# Fitting a nanobody to a helical face of a PqqD family protein

The target, a PqqD family protein from Clostridium perfringens, poses a problem of mixed chemistry. Its helices and a neighbouring strand present aromatic and aliphatic side chains among serines, amides and glutamates. A binder has to cover the greasy parts while leaving the polar groups either a hydrogen-bond partner or access to water.

Target sequence: MVVSKNIYYRFESEINNGTLYIFDIIKQKIIKSNYFSYLIISNIDKNKSYSEIIAIISEVFKDYSKNEIEGLLNQGIEYLKKYEVLE

The binder is a 123-residue nanobody (VHH), which starts as: QLQLQESGPGLVKPSETLSLTCTVSGGSIFSGFYGWGWIRQPPGKGLEWIGDILVTGFADYNPSLENRVTISVDTSKNQFSLKLSSVTAADTAVYYCARFLRKNHRLVRLSVRGQGTLVTVSS

Predicted complex (target, then binder):
């Protein structure tokens, strides 16, 4: 599972408490998301494993159980695939 | 028990932005795997789904509205919001915030709904 070569993304920490912008150069479409999804896409792009991504997200979102983080990660991946951000 | 309460101005001028907030109480917006969103009912018409957002920040919108609508989530305040830009009299409606059950990227059903708030677009 990799970030599509048709995708550019940028995280703006000062906009709306952190806004992820995802641009698809083929569809010429911009998708907005948040810091949680930035942690997903950026660490997939760094070739982190699923378990490493869980650990990274859990360190940032300490008030949530491992099962909650896993569920949200799986949901985020499903949506990134839906938008063809991940292949 | 989870409850949803709409807040925001009841009167908005044409061409301006309608802005509403939904406050979630009796549970966390992070609990479960739900869509958090909005529906509306114009006078004398049926309910219209506006859109919803996941806590991961991904939103789905009604295609007829998607160029004017933004839904956001603020987990620190246990709230989510609606902004609808460039409003006209056609946007006058009762607006409800809602929690949706989703499976396989599809809306399955409305699971919780707020009491609704009338927003009138008028000069």
């Amino acid at each position: 599972m990799v970030v599509s070569k048709n995708i550019y993304y940028r995280f703006e920490s000062e906009i709306n408490n952190g806004t992820l912008y995802i641009f698809d150069i083929i569809k010429q479409k911009i998708i907005k998301s948040n810091y949680f999804s930035y942690l997903i896409i950026s660490n997939i792009d760094k070739n982190k494993s699923y378990s490493e991504i869980i650990a990274i997200i859990s360190e940032v979102f300490k008030d949530y159980s491992k099962n909650e983080i896993e569920g949200l990660l799986n949901q985020g991946i499903e949506y990134l695939k839906k938008y063809e951000v991940l292949e | 028990q989870l409850q949803l309460q709409e807040s925001g101005p009841g009167l908005v001028k044409p061409s301006e932005t309608l802005s509403l907030t939904c406050t979630v109480s009796g549970g966390s917006i992070f609990s479960g795997f739900y869509g958090w969103g909005w529906i509306r009912q114009p006078p004398g018409k049926g309910l219209e789904w506006i859109g919803d957002i996941l806590v991961t920040g991904f939103a789905d919108y009604n295609p007829s509205l998607e160029n004017r609508v933004t839904i956001s989530v603020d987990t620190s305040k246990n709230q989510f919001s609606l902004k609808l830009s460039s409003v006209t009299a056609a946007d006058t409606a009762v607006y409800y915030c809602a929690r949706f059950l989703r499976k396989n990227h599809r809306l399955v059903r409305l699971s919780v709904r707020g009491q609704g708030t009338l927003v009138t677009v008028s000069s």

All structures here are modelled, and every effect on binding comes from a calculation on the interface, not from an experiment. Residues are numbered sequentially along each chain, without an antibody numbering scheme. Each round makes one swap in the current lead, the best design up to that point, and is compared with it. The starting design cannot be placed on the target with confidence.

## The three binding loops

Round 1 makes the swap Arg102Tyr in CDR3, which is predicted to weaken binding. A flexible, positively charged side chain gives way to a neutral aromatic one, but neither version has a reliable pose, so contacts cannot explain the difference. The starting design remains the current lead.

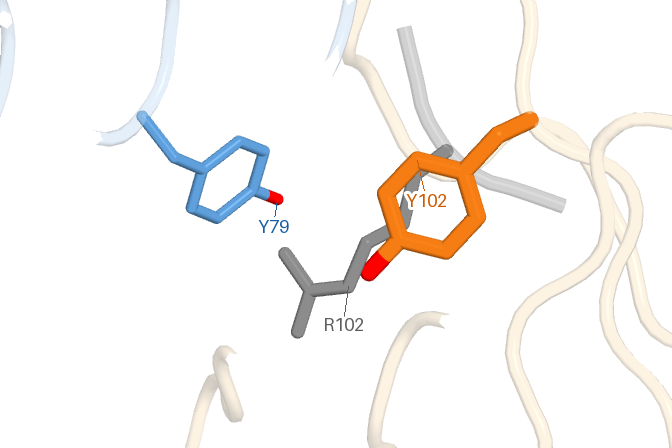
Arg102Tyr beside target Tyr79, with the old side chain in gray, the new one in orange and the target in blue. These views use one predicted model apiece and draw its polar contacts as dashes; some don't hold up in repeat predictions, and the text doesn't count them.

In round 2, Val55Ile in CDR2 leaves predicted binding about the same. The isoleucine, one carbon larger, rests against target Leu72 and makes a backbone hydrogen bond to target Asn34. There is no dependable valine pose to compare it with, and the swap is not kept.

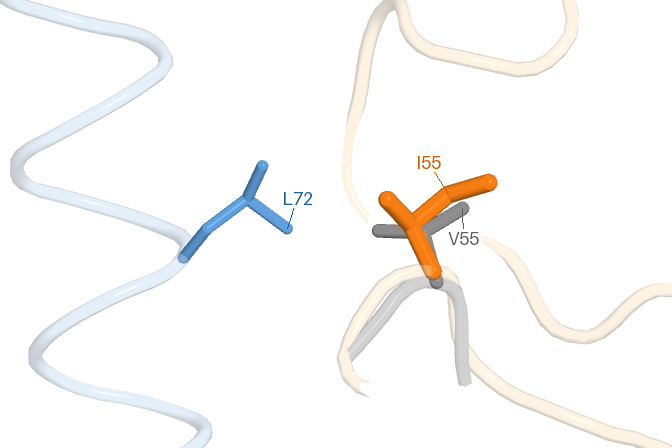
Val55Ile shown with target Leu72.

Round 3 brings Phe33Asp to CDR1 and gives a far better predicted binder. The complex now has a well-defined pose, yet the aspartate makes no lasting contact with the target. The benefit is presumably indirect: removing a bulky ring may relieve crowding, or aspartate may favor a more suitable loop shape. This variant becomes the current lead.

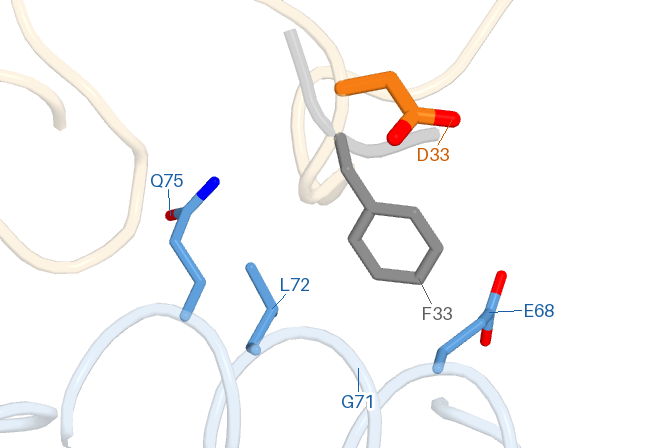
Phe33Asp with target Glu68, Gly71, Leu72 and Gln75.

## CDR2 between strand and helices

Thr56Tyr, the CDR2 swap of round 4, is predicted to weaken binding greatly. In the current lead, the threonine makes backbone hydrogen bonds to target Ser33 and Ser37, lies against target Phe36 and Leu72, and hydrogen-bonds to target Gln75. With tyrosine, the pose becomes uncertain. The ring is probably too large for such an enclosed position, and threonine stays.

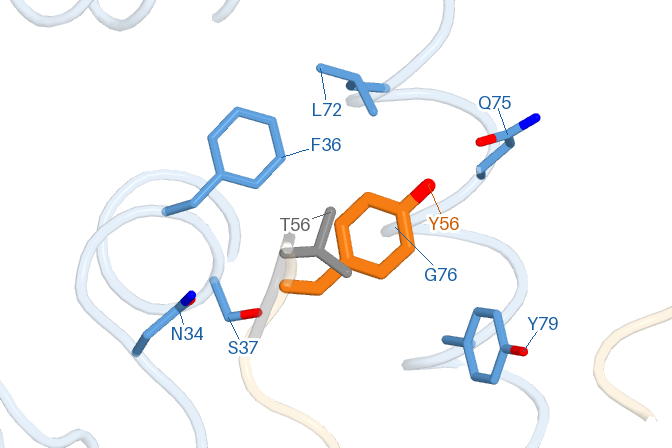
Thr56Tyr among target Phe36, Ser37, Leu72 and Gln75.

Round 5 changes the next residue, Gly57Leu, and yields a much poorer predicted binder. The glycine only grazes target Lys32, Ser33 and Asn34, and the leucine variant cannot be placed reliably. There may be no room for a large side chain, or the CDR2 turn may need backbone angles that glycine adopts most easily. Glycine is retained.

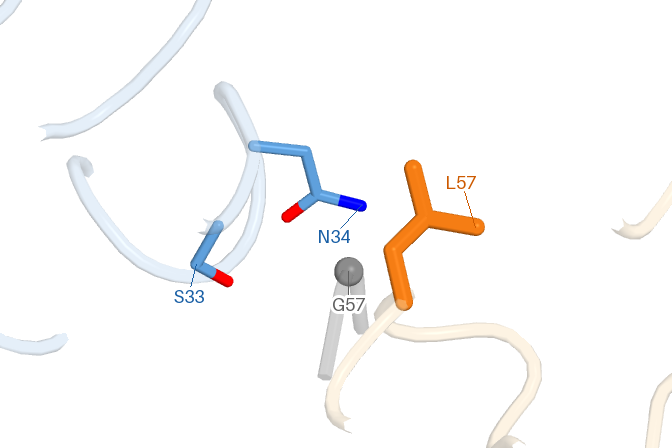
Gly57Leu next to target Ser33 and Asn34.

In round 6, Leu54Ile in CDR2 is predicted to weaken binding and is set aside. Both isomers sit against target Gln75 and Tyr79, and the variant even adds a backbone hydrogen bond from the binder's framework Thr75 to target Tyr64. The contacts do not account for the loss, though moving the branch closer to the backbone may spoil the fit to the helix.

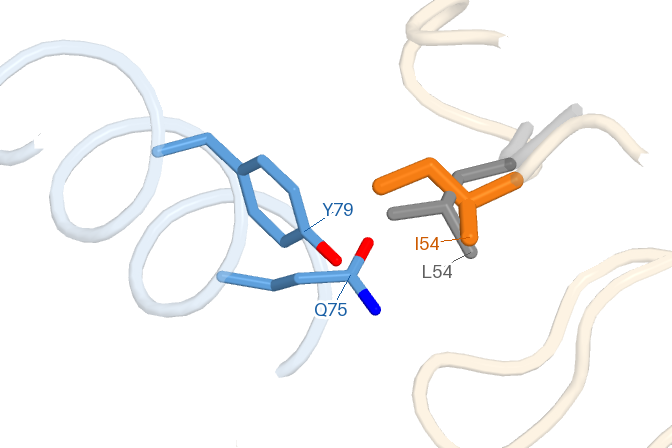
Leu54Ile with target Gln75 and Tyr79.

## The surface around target Tyr79

Round 7 applies Arg102Tyr to the design carrying Asp33, and the swap is predicted to strengthen binding. The arginine has no stable partner, while the tyrosine brushes target Tyr79. Elsewhere, binder Thr56 settles against target Gly76, and backbone hydrogen bonds form from binder Thr75 to target Tyr64 and from binder His105 to target Tyr79. The gain may therefore reflect a small reseating of the whole nanobody. The contrast with round 1 shows that a swap's effect can depend on its background. Tyr102 joins the current lead.

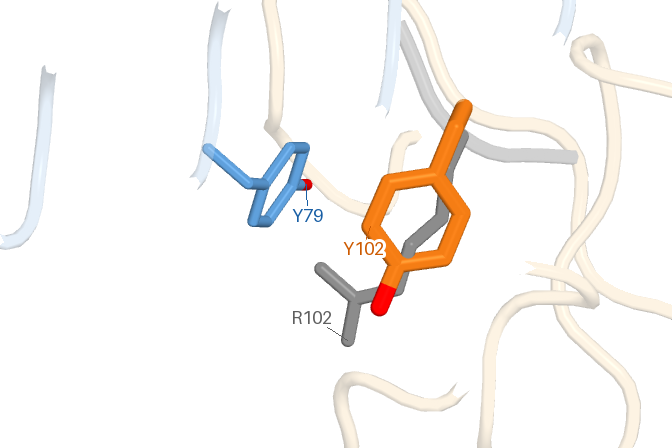
Arg102Tyr shown near target Tyr79.

Round 8 tries Phe58Gln in CDR2, giving a far poorer predicted binder. The phenylalanine nestles among target Ile31, Ser33, Ser37, Tyr79, Leu80 and Tyr83, bridging strand and helices. The glutamine variant has no trustworthy pose. A flexible polar amide is probably a poor substitute for a ring in this largely hydrophobic hollow.

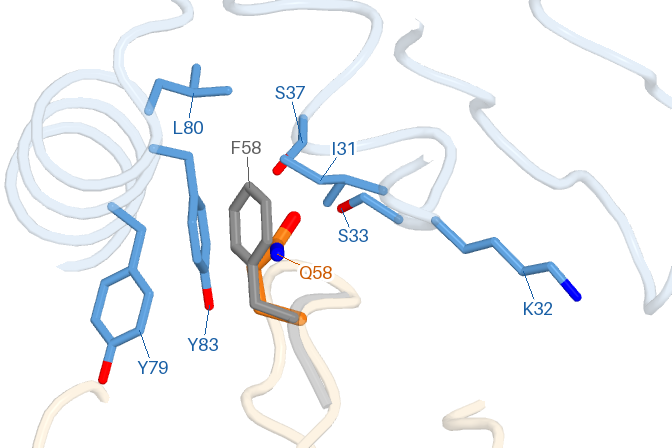
Phe58Gln laid onto the earlier design's pose, with target Ile31, Tyr79, Leu80 and Tyr83.

Phe58Val, in round 9, is predicted to weaken binding sharply. Valine preserves the hydrophobic character, but again no reliable arrangement emerges. It is likely too short to span the distance that the ring covers between target Ile31 and Tyr83.

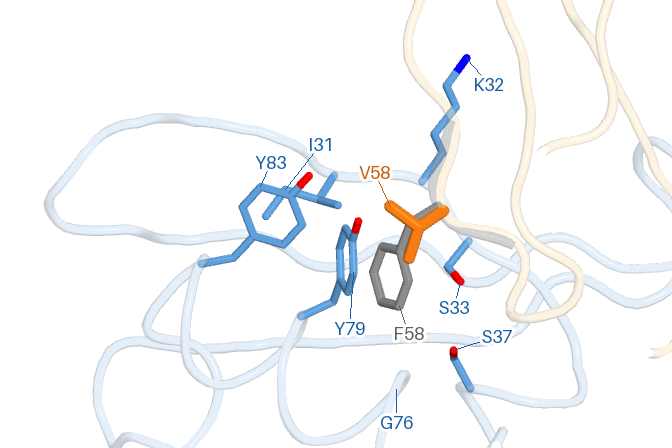
Phe58Val superimposed on the earlier design's pose, with target Ile31, Ser37, Tyr79 and Tyr83.

With Phe58Ile in round 10, the nanobody is again a much poorer predicted binder. The extra carbon relative to valine does not restore a defined pose. Together, these substitutions suggest that the hollow calls for the size and flat shape of phenylalanine as well as its greasiness. The current lead keeps Phe58.

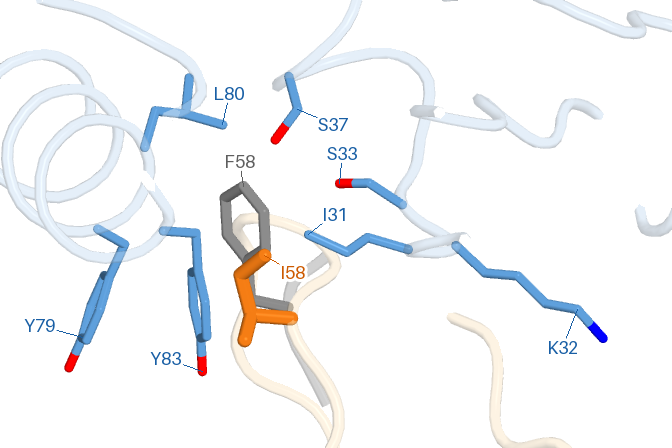
Phe58Ile among target Ile31, Tyr79, Leu80 and Tyr83.

Round 11 makes Leu54Val, which is predicted to weaken binding. Valine still meets target Gln75 and Tyr79, but its surroundings shift. Binder Thr56 gains packing and a backbone hydrogen bond with target Gln75, while binder His105 comes against target Lys82 and loses its hydrogen bonds to target Glu78 and Tyr79. Valine and isoleucine both branch at the beta carbon, so leucine's more distant branch may suit this surface better. Leucine stays.

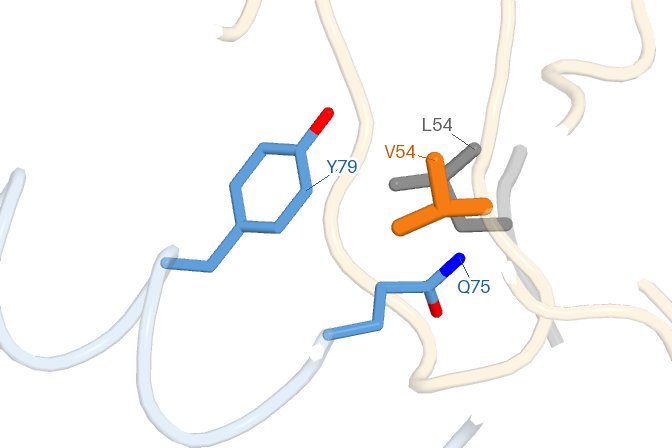
Leu54Val beside target Gln75 and Tyr79.

## The helical face around target Leu72

In round 12, Thr56Asn produces a far poorer predicted binder. Threonine's close fit against target Phe36, Leu72 and Gly76 gives way to an uncertain pose. Asparagine is polar and similar in size, but it lacks threonine's methyl group and beta branch, which suggests that shape matters here as well as bulk. The swap is dropped.

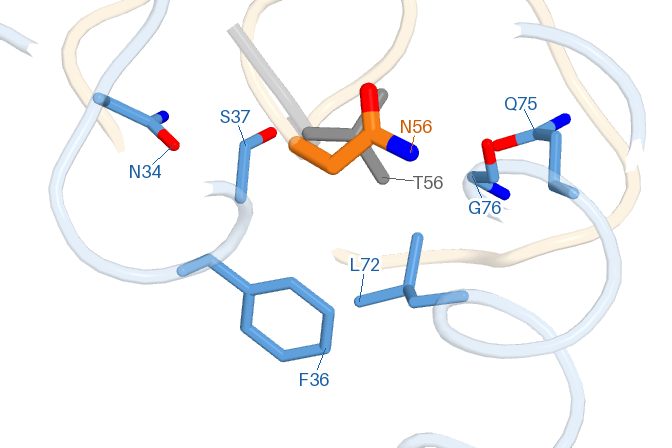
Thr56Asn with target Phe36, Ser37, Leu72, Gln75 and Gly76.

Phe30His, in CDR1, is round 13's swap and is predicted to weaken binding. The phenylalanine lies in a patch formed by target Phe36, Phe61, Tyr64, Glu68, Ile69 and Leu72, of which histidine retains only Tyr64 and Glu68. Binder Thr56 also parts from target Gly76, binder His105 loses its backbone hydrogen bond to target Tyr79, and binder Thr75 trades its backbone bond to target Tyr64 for a side-chain one. The smaller, more polar ring seems unable to engage the hydrophobic part of the patch, and Phe30 remains.

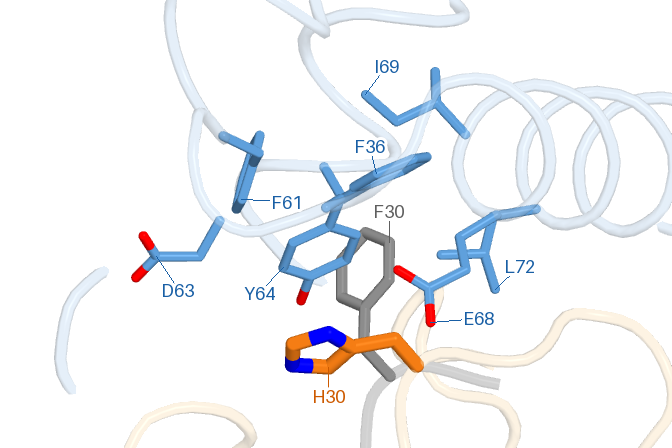
Phe30His with target Phe36, Phe61, Tyr64, Glu68, Ile69 and Leu72.

Round 14 puts Gly32Leu into CDR1, and the result is a much poorer predicted binder. The glycine makes a backbone hydrogen bond to target Gln75, so the loop runs close to the helix here. With leucine, the nanobody finds no convincing placement, probably because the side chain is too large for the gap. The current lead is unchanged.

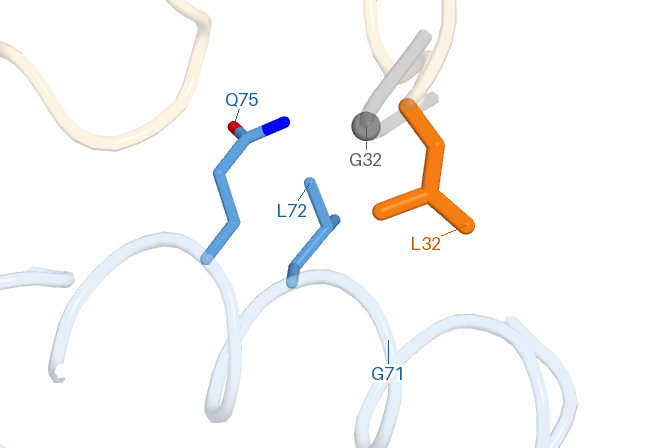
Gly32Leu near target Gly71, Leu72 and Gln75.

In round 15, Val55Leu is predicted to weaken binding severely. The valine makes a backbone hydrogen bond to target Asn34 and leans on target Leu72, whereas the leucine variant lacks a reliable pose. Isoleucine is neutral in round 2, so beta branching may help hold this part of CDR2 in shape, although that comparison involves a different background. Valine is kept.

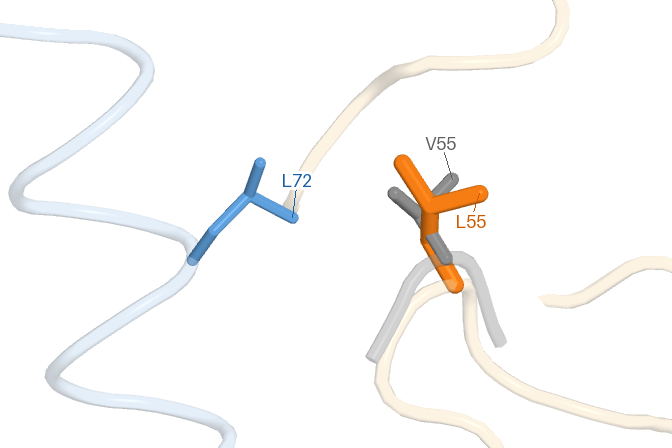
Val55Leu beside target Leu72.

Round 16 tests Thr56Gln, a far poorer predicted binder than the current lead. Glutamine keeps threonine's partners and adds a backbone hydrogen bond to target Asn34, a hydrogen bond to the backbone of target Leu72, and packing against target Gln75. Meanwhile, binder His105 loses its hydrogen bonds to target Glu78 and Tyr79. The local contacts do not explain so large a drop. Accommodating the longer side chain may strain the loop or displace CDR3, and the swap is not carried forward.

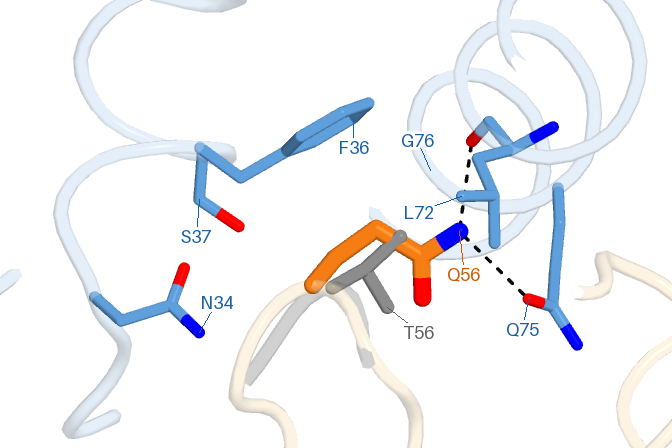
Thr56Gln among target Asn34, Phe36, Ser37, Leu72 and Gln75.

Round 17 puts Gly32Ala into CDR1, and it is predicted to strengthen binding greatly. Alanine keeps the backbone hydrogen bond to target Gln75 and adds packing against target Gly71 and Leu72. Binder Tyr102 now rests on target Gln75 and Tyr79 and hydrogen-bonds to target Glu78. In exchange, binder Thr56 loses its hydrogen bond to target Gln75, and binder His105 loses its packing and backbone bond with target Tyr79. A methyl group plausibly fills a gap too narrow for leucine, and it may also stiffen the loop. The swap is kept.

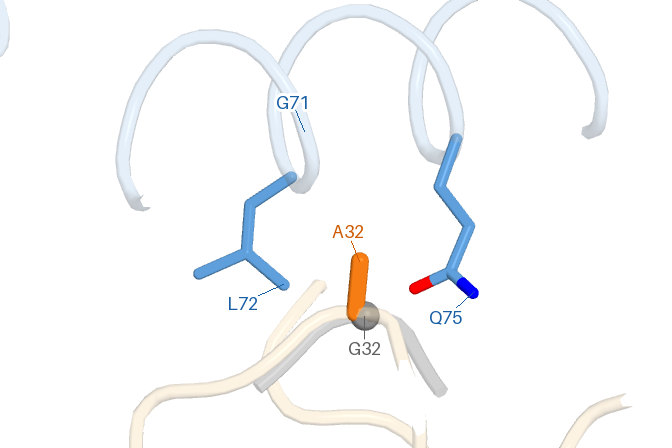
Gly32Ala near target Gly71, Leu72 and Gln75.

## The interface as a whole

The best design of the series carries Gly32Ala, Phe33Asp and Arg102Tyr. It is a far better predicted binder than the start, and its interface is modelled with confidence.

Its sequence is: QLQLQESGPGLVKPSETLSLTCTVSGGSIFSADYGWGWIRQPPGKGLEWIGDILVTGFADYNPSLENRVTISVDTSKNQFSLKLSSVTAADTAVYYCARFLYKNHRLVRLSVRGQGTLVTVSS

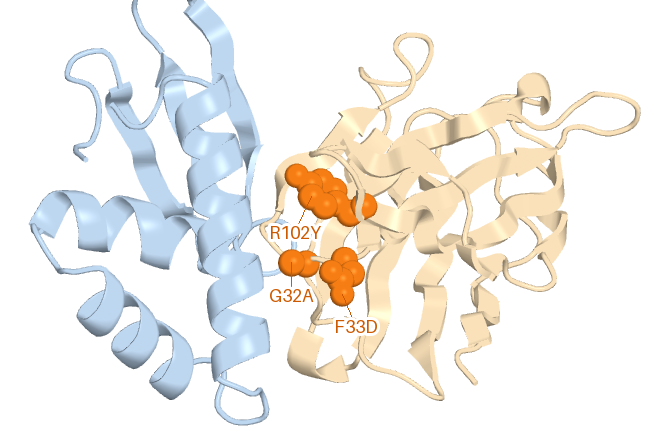
The whole final complex, with the target in pale blue, the binder in pale orange and the side chains that differ from the start as orange spheres.

The predictions favor a binder anchored by two phenylalanines. Binder Phe30 covers the patch around target Phe36, Phe61 and Ile69, and binder Phe58 fills the hollow lined by target Ile31, Tyr79, Leu80 and Tyr83. Between them, CDR2 does best with closely fitted shapes: leucine at 54 against the helix, a beta-branched residue such as valine at 55, threonine at 56 with its backbone bonds to target Ser33 and Ser37, and glycine at 57.

In CDR1, the models prefer a single methyl group at 32 and aspartate over phenylalanine at 33, although that aspartate has no steady target partner. With Asp33 present, they favor tyrosine at 102 in CDR3, which in the best design joins binder His105 in hydrogen-bonding to target Glu78.

The changes to avoid, on these predictions, are bulky side chains at binder positions 32, 56 and 57, amides at 56, altered branching at 54 or 55, and smaller or more polar replacements for either phenylalanine. Across this site, a side chain of the matching size and shape appears to count for more than added hydrogen bonds.